Q: What is the target here, and what are the two starting sequences?
A: The target is a haloacid dehalogenase from *Pseudoalteromonas*, possibly just one domain of it; enzymes of this broad family are mostly hydrolases. The binder is a nanobody, a single antibody domain that reaches its target mainly through three loops, CDR1 to CDR3. Both chains are numbered sequentially.
Target sequence: MRLGIDFDNTIANYTGVFHRVAHQLGWMPEHIGHSKEQVKQYFFDQNNEAQWTQLQGIVYGEKINEASPFPHCLEVLKALQAQGHELFLISHKTQYPFIGKQVDLHEAARNWLVDQGLLGGDDAVFCDNRIFFNTTKEQKLERVATLQIDVFVDDLESILLAESFPSTTIGVLFAEQSHPVLSSIQCWSKLPALVANLHAKSI
Starting binder sequence: QVQLQESGGGLVQAGGSLRLSCAASGSLSRFAYMGWYRQAPGKQRELVAVIVSDAPDYADSVKGRFTISRDNAKNTVYLQMDSLRPEDTAVYYCNAIDLKKGAKNYWGQGTQVTVSS

The two are predicted to dock like this:
């Protein structure tokens, strides 16, 4: 099958990274919660959306190496490829931060993939012609359709439930909670059996 | 260089239990991905259960009835099959994937499971 996979908070785990970076910069007190949403809410409550936007550029750029892969992610990606599935990385990511130092966020993500062994090596899961960084959500969904993706894994239900989501693509939500409509997984170790079940139904 | 050998198949009545074993000739600790597959006559091979490192998962058709486990000290993977149904009749294959250098894929020879009504 042709499997499309989101990058941020699907492969790259930013849990706690926004909190840690904001605290290291002296922008936020330590007692604020560790989730991205709790950190975002702190800056919005301070009427400092601009600093939240700048923090995002720092986390996804200069500090991307503080993110690690989700548990079992590397093993599952390699196993799915060994089983004959074609893997595509399809992400929504602007090339440069809107605010702050103009780090190339696409290159930051590529370098992170190289450092994790997912790109550039003999054992790499991806090659350059299977990695796509799209500037808008609409372009991301067009890419999913153009690549004829059978199954697309993303952490955002707003992507998977979008009106423009390809009708021939099965969305799989990567999230802590199950979803009443979407197929979902709470950890990467659940993807192989889900993919196998979807493949059997498509015959 | 790794060889996998299944055992523990046989004939059982519906509602019964079987335990399949998969013995490896090499160390299981090198395999992060191990699984059980089955193939019924005239059908394609399908996933039954998988264990990714220490995290098990199952096909929907066997959830709550089958349990995969591994014993690295004995170089053995198990599939405990409970509440067996006639539709579980198949040849069961052990699978292991060595994720180093090209993700080598190893299969056993299979063991027959037959569930009578």
């Amino acid at each position: 099958m042709r499997l499309g996979i989101d990058f941020d908070n699907t492969i790259a785990n930013y849990t706690g990274v926004f909190h840690r970076v904001a605290h290291q910069l002296g922008w936020m007190p330590e007692h604020i919660g560790h989730s991205k949403e709790q950190v975002k809410q702190y800056f919005f409550d301070q009427n400092n959306e601009a600093q939240w936007t700048q923090l995002q550029g720092i986390v996804y750029g200069e500090k991307i190496n503080e993110a690690s892969p989700f548990p079992h992610c590397l093993e599952v990606l390699k196993a799915l490829q060994a089983q004959g599935h074609e893997l595509f990385l399809i992400s929504h990511k602007t090339q440069y931060p809107f605010i702050g130092k103009q780090v190339d966020l696409h290159e930051a993500a590529r370098n992170w993939l190289v450092d994790q062994g997912l790109l550039g090596g003999d054992d790499a899961v991806f090659c350059d012609n299977r990695i796509f960084f799209n500037t808008t959500k609409e372009q991301k969904l067009e890419r999913v359709a153009t690549l004829q993706i059978d199954v697309f894994v993303d952490d955002l239900e707003s992507i998977l439930l979008a009106e423009s989501f390809p009708s021939t693509t099965i969305g799989v939500l990567f999230a802590e909670q199950s979803h009443p409509v979407l197929s979902s997984i709470q950890c990467w170790s659940k993807l192989p059996a889900l993919v196998a079940n979807l493949h059997a139904k498509s015959i | 260089q790794v060889q996998l050998q299944e055992s523990g198949g046989g004939l059982v009545q519906a509602g019964g239990s079987l335990r399949l074993s998969c013995a490896a000739s090499g160390s299981l600790s090198r395999f992060a991905y191990m699984g059980w597959y089955r193939q019924a006559p005239g059908k394609q091979r399908e996933l039954v259960a998988v264990i990714v490192s220490d995290a098990p998962d199952y096909a929907d058709s066997v959830k709550g009835r089958f349990t995969i486990s591994r014993d690295n000290a004995k170089n053995t993977v198990y599939l405990q099959m409970d509440s067996l149904r006639p539709e579980d009749t198949a040849v069961y294959y052990c699978n292991a994937i060595d994720l180093k250098k090209g993700a080598k894929n190893y299969w056993g020879q299979g063991t027959q499971v037959t569930v009578s009504s």

Q: Where does the starting binder sit?
A: In the model, it lies across two target helices. One offers E75, V76, K78, A79, A82 and Q83; the other offers S189, K190, P192, A193 and A196. The target's H72 and D123, in loops, sit at the edges. So the surface mixes small greasy patches with charged and polar groups. The structures and the binding outcomes alike are computer predictions, and nothing here has been measured. Each step edits "the template", meaning the best design so far.

Q: Does Y33L with D57R weaken the interaction between the binder and the target?
A: Yes, it is predicted to weaken the interaction greatly, so the template stays. In the template, Y33 in CDR1 packs against the target's A79 and P192 and hydrogen-bonds to Q83, while D57 in CDR2 forms a salt bridge with K190. The model finds no reliable placement for the variant. A likely reason is charge: arginine at 57 would put a positive group near the positive K190. Leucine also cannot replace tyrosine's hydrogen bond, and the two edits are not separated.

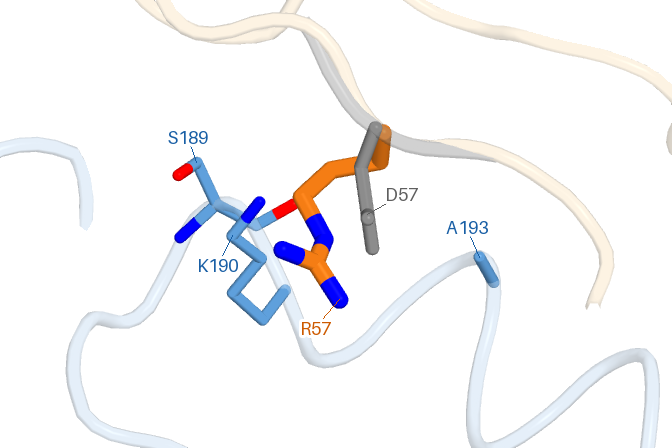
D57R laid onto the earlier design's pose, with the old side chain in gray, the new one in orange and the target's S189, K190 and A193 in blue. Dashes in these pictures mark polar contacts in a single prediction; the text follows the consensus of the predictions, so the two can differ.

Q: Assess whether L28I, S53G and K101G together damage binding to the target.
A: They do; predicted binding suffers, and the template is kept. L28 in CDR1 has no steady target contact before or after. S53 in CDR2 grazes H72 and E75, and as glycine it grazes only H72. K101 in CDR3 lightly touches D123, and so does its glycine replacement. Nearby, the binder's A55 loses its packing against H72. Losing a positive charge beside D123 may contribute, but three edits arrive together.

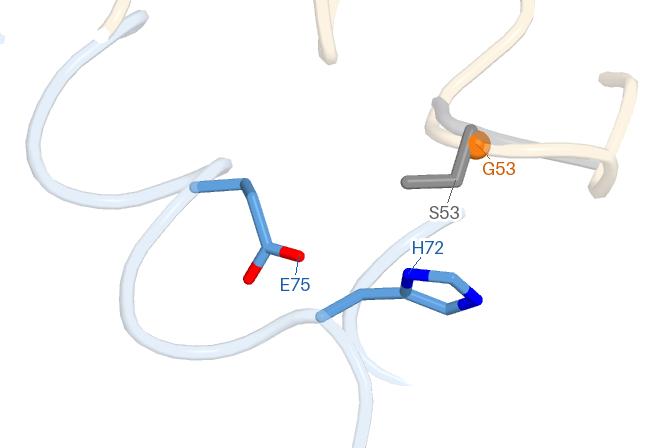
S53G, near the target's H72 and E75.

Q: With Y33W, D57E and I97L, does the variant still hold onto the target as well as before?
A: No, it is predicted to hold on far less well, and the template stands. I97 in CDR3 packs against A79, A82 and Q83, beside Y33's contacts, and D57 pairs with K190. No dependable pose emerges for the variant. Glutamate keeps the negative charge, so charge loss cannot be the explanation at 57. Tryptophan is bulkier than tyrosine and may fit poorly, but the contacts cannot say which edit matters.

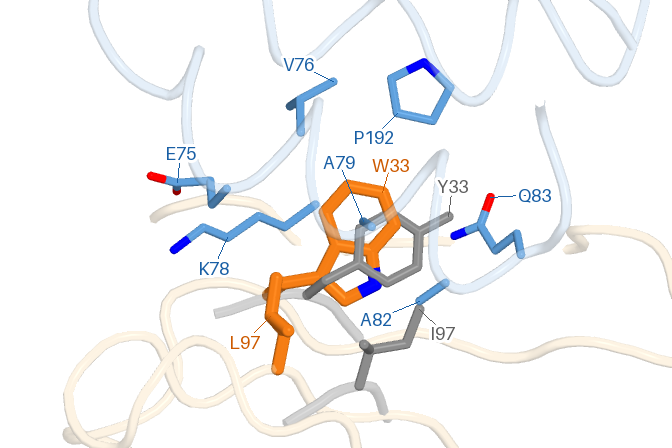
Y33W and I97L, with the target's E75, V76, K78, A79, A82, Q83 and P192.

Q: Does D57T with G102E weaken the interaction?
A: Yes, the predicted interaction weakens greatly, and neither edit is kept. Threonine is uncharged, so it cannot form D57's salt bridge with K190. G102, in CDR3, makes a hydrogen bond to D123 through its backbone; glutamate there would bring a negative charge towards a negative residue. Either change could plausibly hurt, and the variant again has no trustworthy pose.

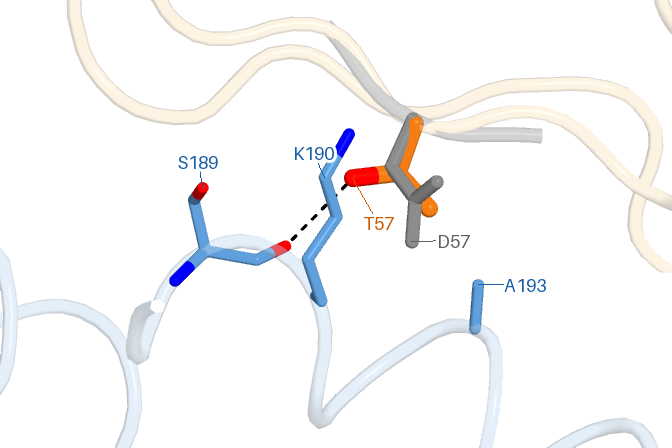
D57T, near the target's S189, K190 and A193.

Q: Assess whether D54Q with D57V damages binding.
A: It does; predicted binding suffers badly, and the template is unchanged. D54 in CDR2 only brushes H72, whereas D57 holds K190. Valine is greasy and uncharged, so the salt bridge has no replacement, which probably matters more than the change at 54. The model gives no reliable placement, so that stays an inference.

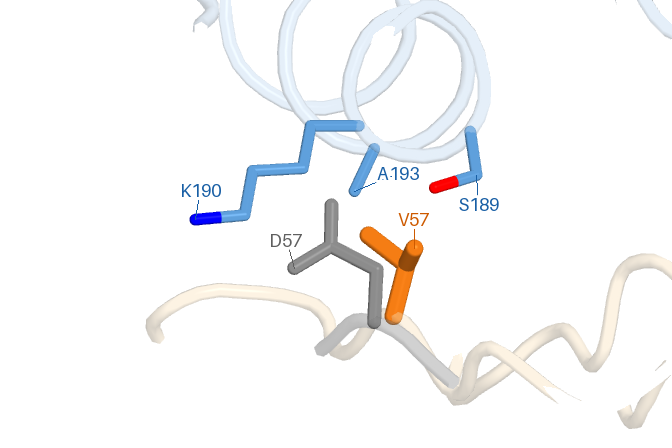
D57V, near the target's S189, K190 and A193.

Q: Does the variant with Y33R, D54N and G102H still hold onto the target as well as before?
A: No, the prediction is that it holds on much less well, and the template remains. Arginine replaces an aromatic ring that packs against A79 and P192 and bonds to Q83. A charged side chain is probably a poor match for those small greasy surfaces. D54's light touch on H72 and G102's backbone bond to D123 are also put at risk, and no pose is clear enough to apportion the loss.

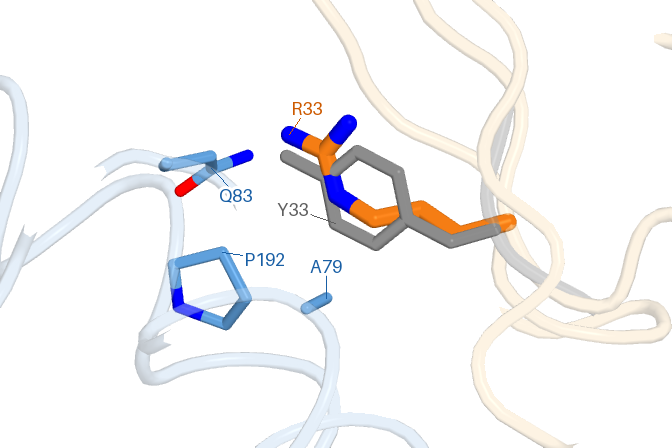
Y33R laid onto the earlier design's pose, with the target's A79, Q83 and P192.

Q: Does A32G with S53G weaken the interaction?
A: No, the interaction is predicted to tighten, and both edits enter the template. On paper they give up contact: A32 in CDR1 packs against E75, while G32 only skims it, and position 53 keeps H72 but loses its light touch on E75. The contacts therefore don't explain the gain. S53G also appears in the weaker L28I, S53G, K101G combination, so its effect alone is unknown.

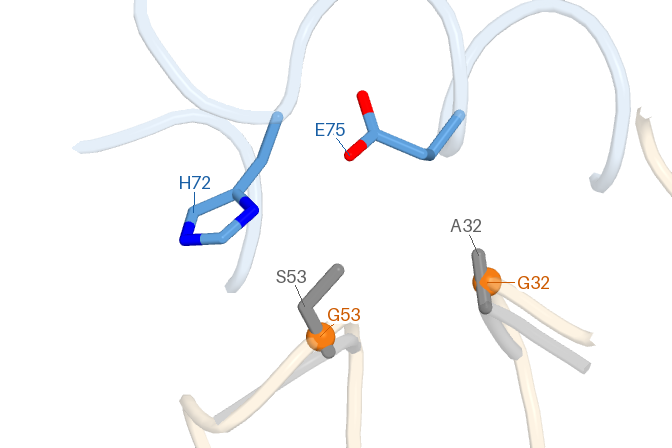
A32G and S53G, near the target's H72 and E75.

Q: Assess whether K100S damages binding, starting from that new template.
A: It doesn't; predicted binding improves, and S100 is carried forward. K100 in CDR3 lightly touches D123, and the serine has no steady contact. Elsewhere Y33 gains packing against E75, Y37 gains packing against Q83, and Q44 gains a hydrogen bond to H199. Against that, V52 loses V76, and D57 loses its packing and salt bridge with K190. With gains and losses so mixed, the contacts don't settle the reason, but this is a single edit, so the improvement belongs to it.

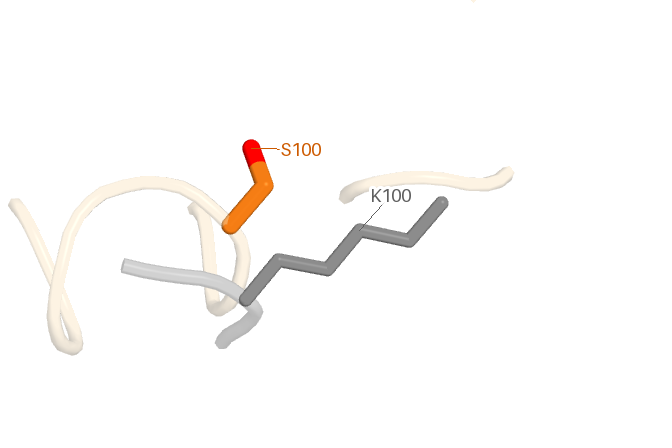
K100S, with the old binder laid onto the new pose and no target residue close enough to be drawn.

Q: Does M34L with K101G still hold onto the target as well as before?
A: Yes, just as well, by prediction, though the template stays as it is. M34 in CDR1 and K101 in CDR3 have no steady target contact in this template, and neither do their replacements. L99 gains packing against L74, with no visible benefit. Edits away from the contact surface may simply matter little here.

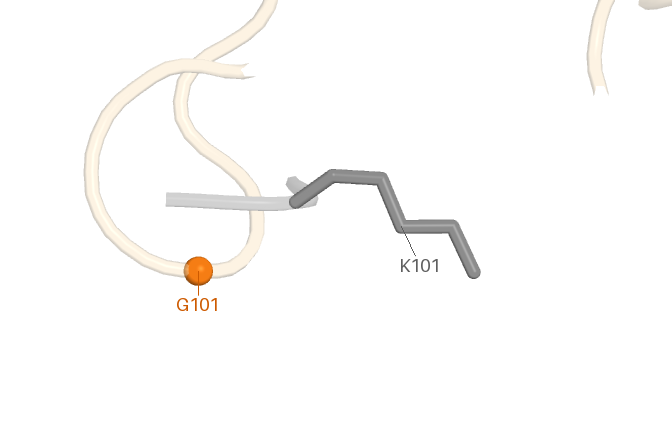
K101G, with the old binder laid onto the new pose and no target residue close enough to be drawn.

Q: Does L28I with K101G weaken the interaction?
A: Yes, it is predicted to weaken it, and neither edit is adopted. Position 28 touches nothing on the target either way, and G101 merely grazes D123. The contacts don't explain the drop, nor do they show which edit is responsible.

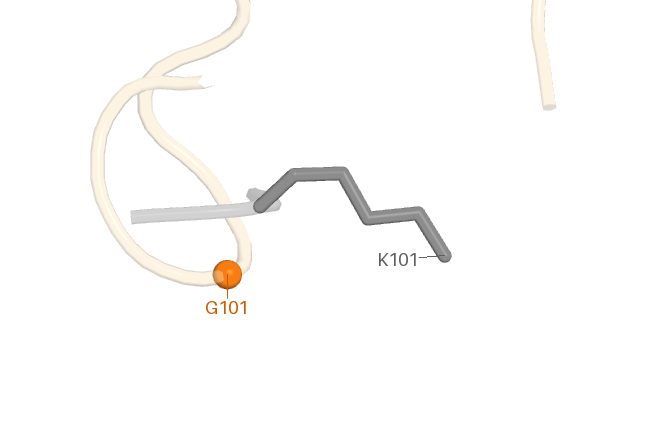
K101G, with no target residue close enough to be drawn.

Q: Assess whether L28I, M34L and P56I together damage binding.
A: They don't; predicted binding improves, and all three join the template. None of these positions, two in CDR1 and one in CDR2, steadily touches the target before or after. Instead the whole pose shifts. V52 gains packing against E75 and V76, and L47's backbone gains a hydrogen bond to N197. Y33's packing on E75, Y37's on Q83 and Q44's bond to H199 are lost. The effect is probably indirect, and it belongs to the trio, not to any one edit.

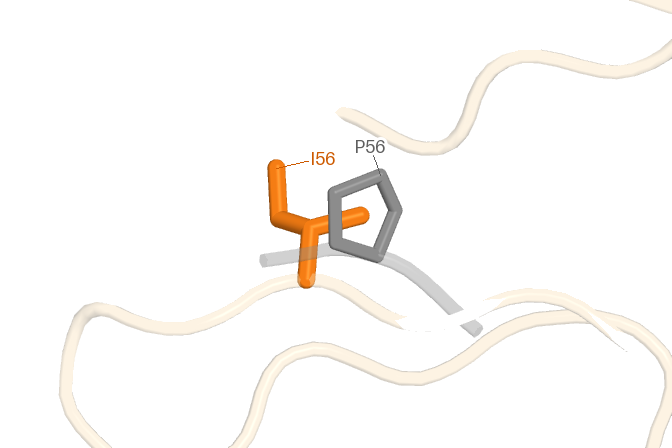
P56I, with no target residue close enough to be drawn.

Q: Does D57N with L99F still hold onto the target as well as before?
A: No, it is predicted to hold on far less well, so the template stands. There, D57 again has its salt bridge with K190 and also packs against S189. Asparagine is neutral: it bonds to S189's backbone but cannot replace the salt bridge. In CDR3, L99 packs against E75, K78 and A79, while phenylalanine meets L74 and E75 instead. The pose shifts too, costing V52's contacts with E75 and V76. Losing the charge pair is a plausible cause, though not an isolated one.

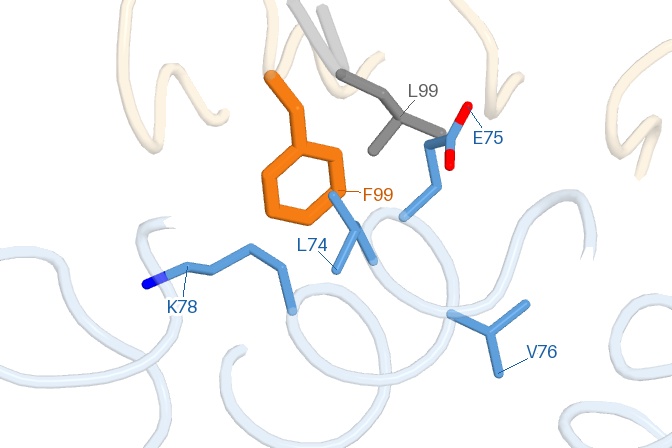
L99F, with the old binder laid onto the new pose and the target's L74, E75, V76 and K78.

Q: Does A55K with L99M weaken the interaction?
A: Yes, the predicted interaction weakens greatly, and the template is kept. A55 in CDR2 packs against H72, but lysine packs against S189 instead. M99 keeps E75 and loses K78 and A79. V52 also loses E75 and V76. A long, charged lysine probably suits this spot less well than a small alanine, but L99M may share the blame.

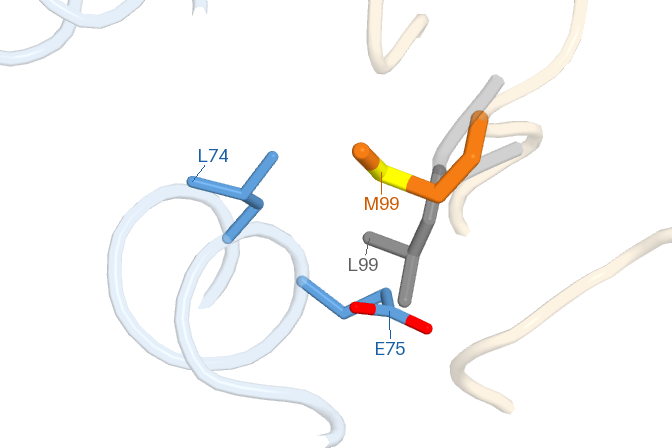
L99M, with the old binder laid onto the new pose and the target's L74 and E75.

Q: Assess whether Y33M, V50A and L99I together damage binding.
A: They do; predicted binding suffers badly, and none is kept. Methionine still packs against A79 and P192 but loses the hydrogen bond to Q83, which its side chain cannot make. I99 keeps E75 and K78 but not A79, and A50 in CDR2 gives up a faint touch on S189. The missing polar contact at 33 is a likely contributor among several.

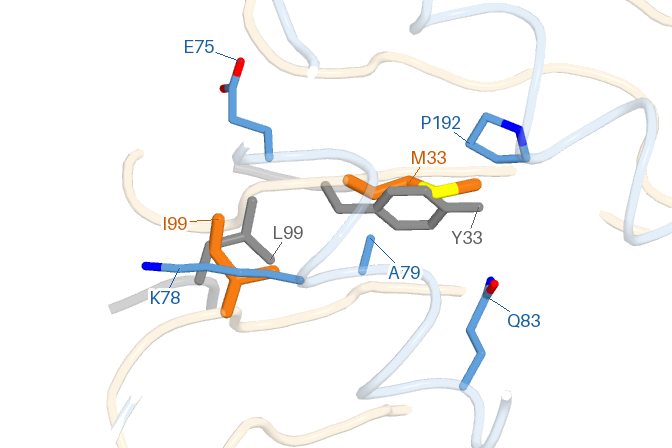
Y33M and L99I, with the target's E75, K78, A79, Q83 and P192.

Q: Does the variant with L99V, S100N and G102L still hold onto the target as well as before?
A: No, it is predicted to hold on far less well, and the template is unchanged. V99 loses A79 but gains a backbone hydrogen bond to K78. N100 lightly touches K78 and D123. L102 keeps the backbone bond to D123 and adds packing against D122 and D123. Elsewhere, L47's backbone bond to N197 and V52's packing on E75 disappear. Greasy leucine beside two acidic residues may be a poor match, but the contact list alone doesn't account for so large a fall.

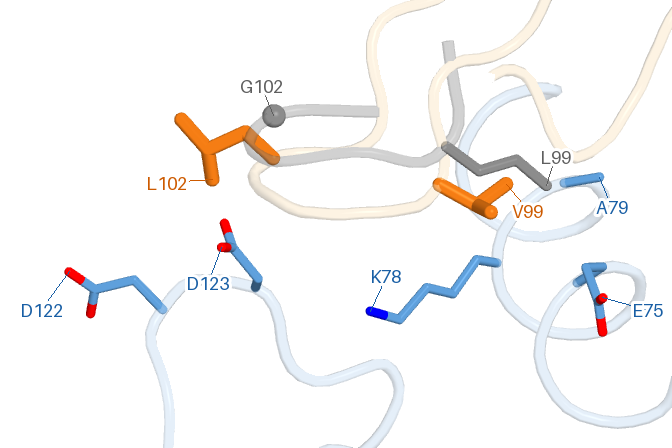
L99V and G102L, with the target's E75, K78, A79, D122 and D123.

Q: Which design is best overall, and how does it differ from the start?
A: It is the template carrying L28I, A32G, M34L, S53G, P56I and K100S, and it is predicted to bind far better than the starting design. The model places its interface with confidence.
Best binder sequence: QVQLQESGGGLVQAGGSLRLSCAASGSISRFGYLGWYRQAPGKQRELVAVIVGDAIDYADSVKGRFTISRDNAKNTVYLQMDSLRPEDTAVYYCNAIDLSKGAKNYWGQGTQVTVSS

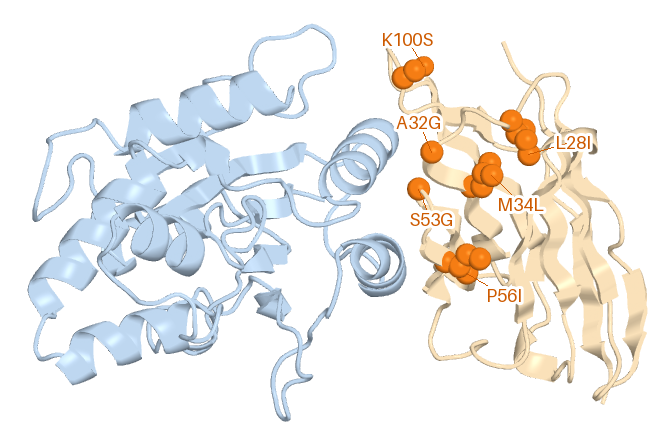
The whole complex, with the target in pale blue, the binder in pale orange and the side chains that differ from the start as orange spheres.

Q: So what does this target want from a binder?
A: The predictions favor keeping tyrosine at 33, where it combines packing against A79 and P192 with a hydrogen bond to Q83; leucine, tryptophan, arginine and methionine all appear only in much weaker combinations. They favor aspartate at 57, facing K190. Arginine, threonine, valine and asparagine lose that charge and even glutamate does not rescue its combination. Leucine suits 99, against E75, K78 and A79, better than the phenylalanine, methionine, isoleucine or valine combinations do. Glycine is the safer choice at 102, beside D123, and small alanine at 55, beside H72. V52 and I97 add greasy packing, and Y37 adds a hydrogen bond to Q83. Most of these losses come from combined edits, so the blame at any one position stays tentative. What to avoid is positive charge near K190, extra negative charge near D123, and swaps that trade away the contacts at 33, 57 or 99. Improvement is predicted instead from edits with little or no direct contact, such as K100S alone, or the A32G, S53G pair and the L28I, M34L, P56I trio taken as sets.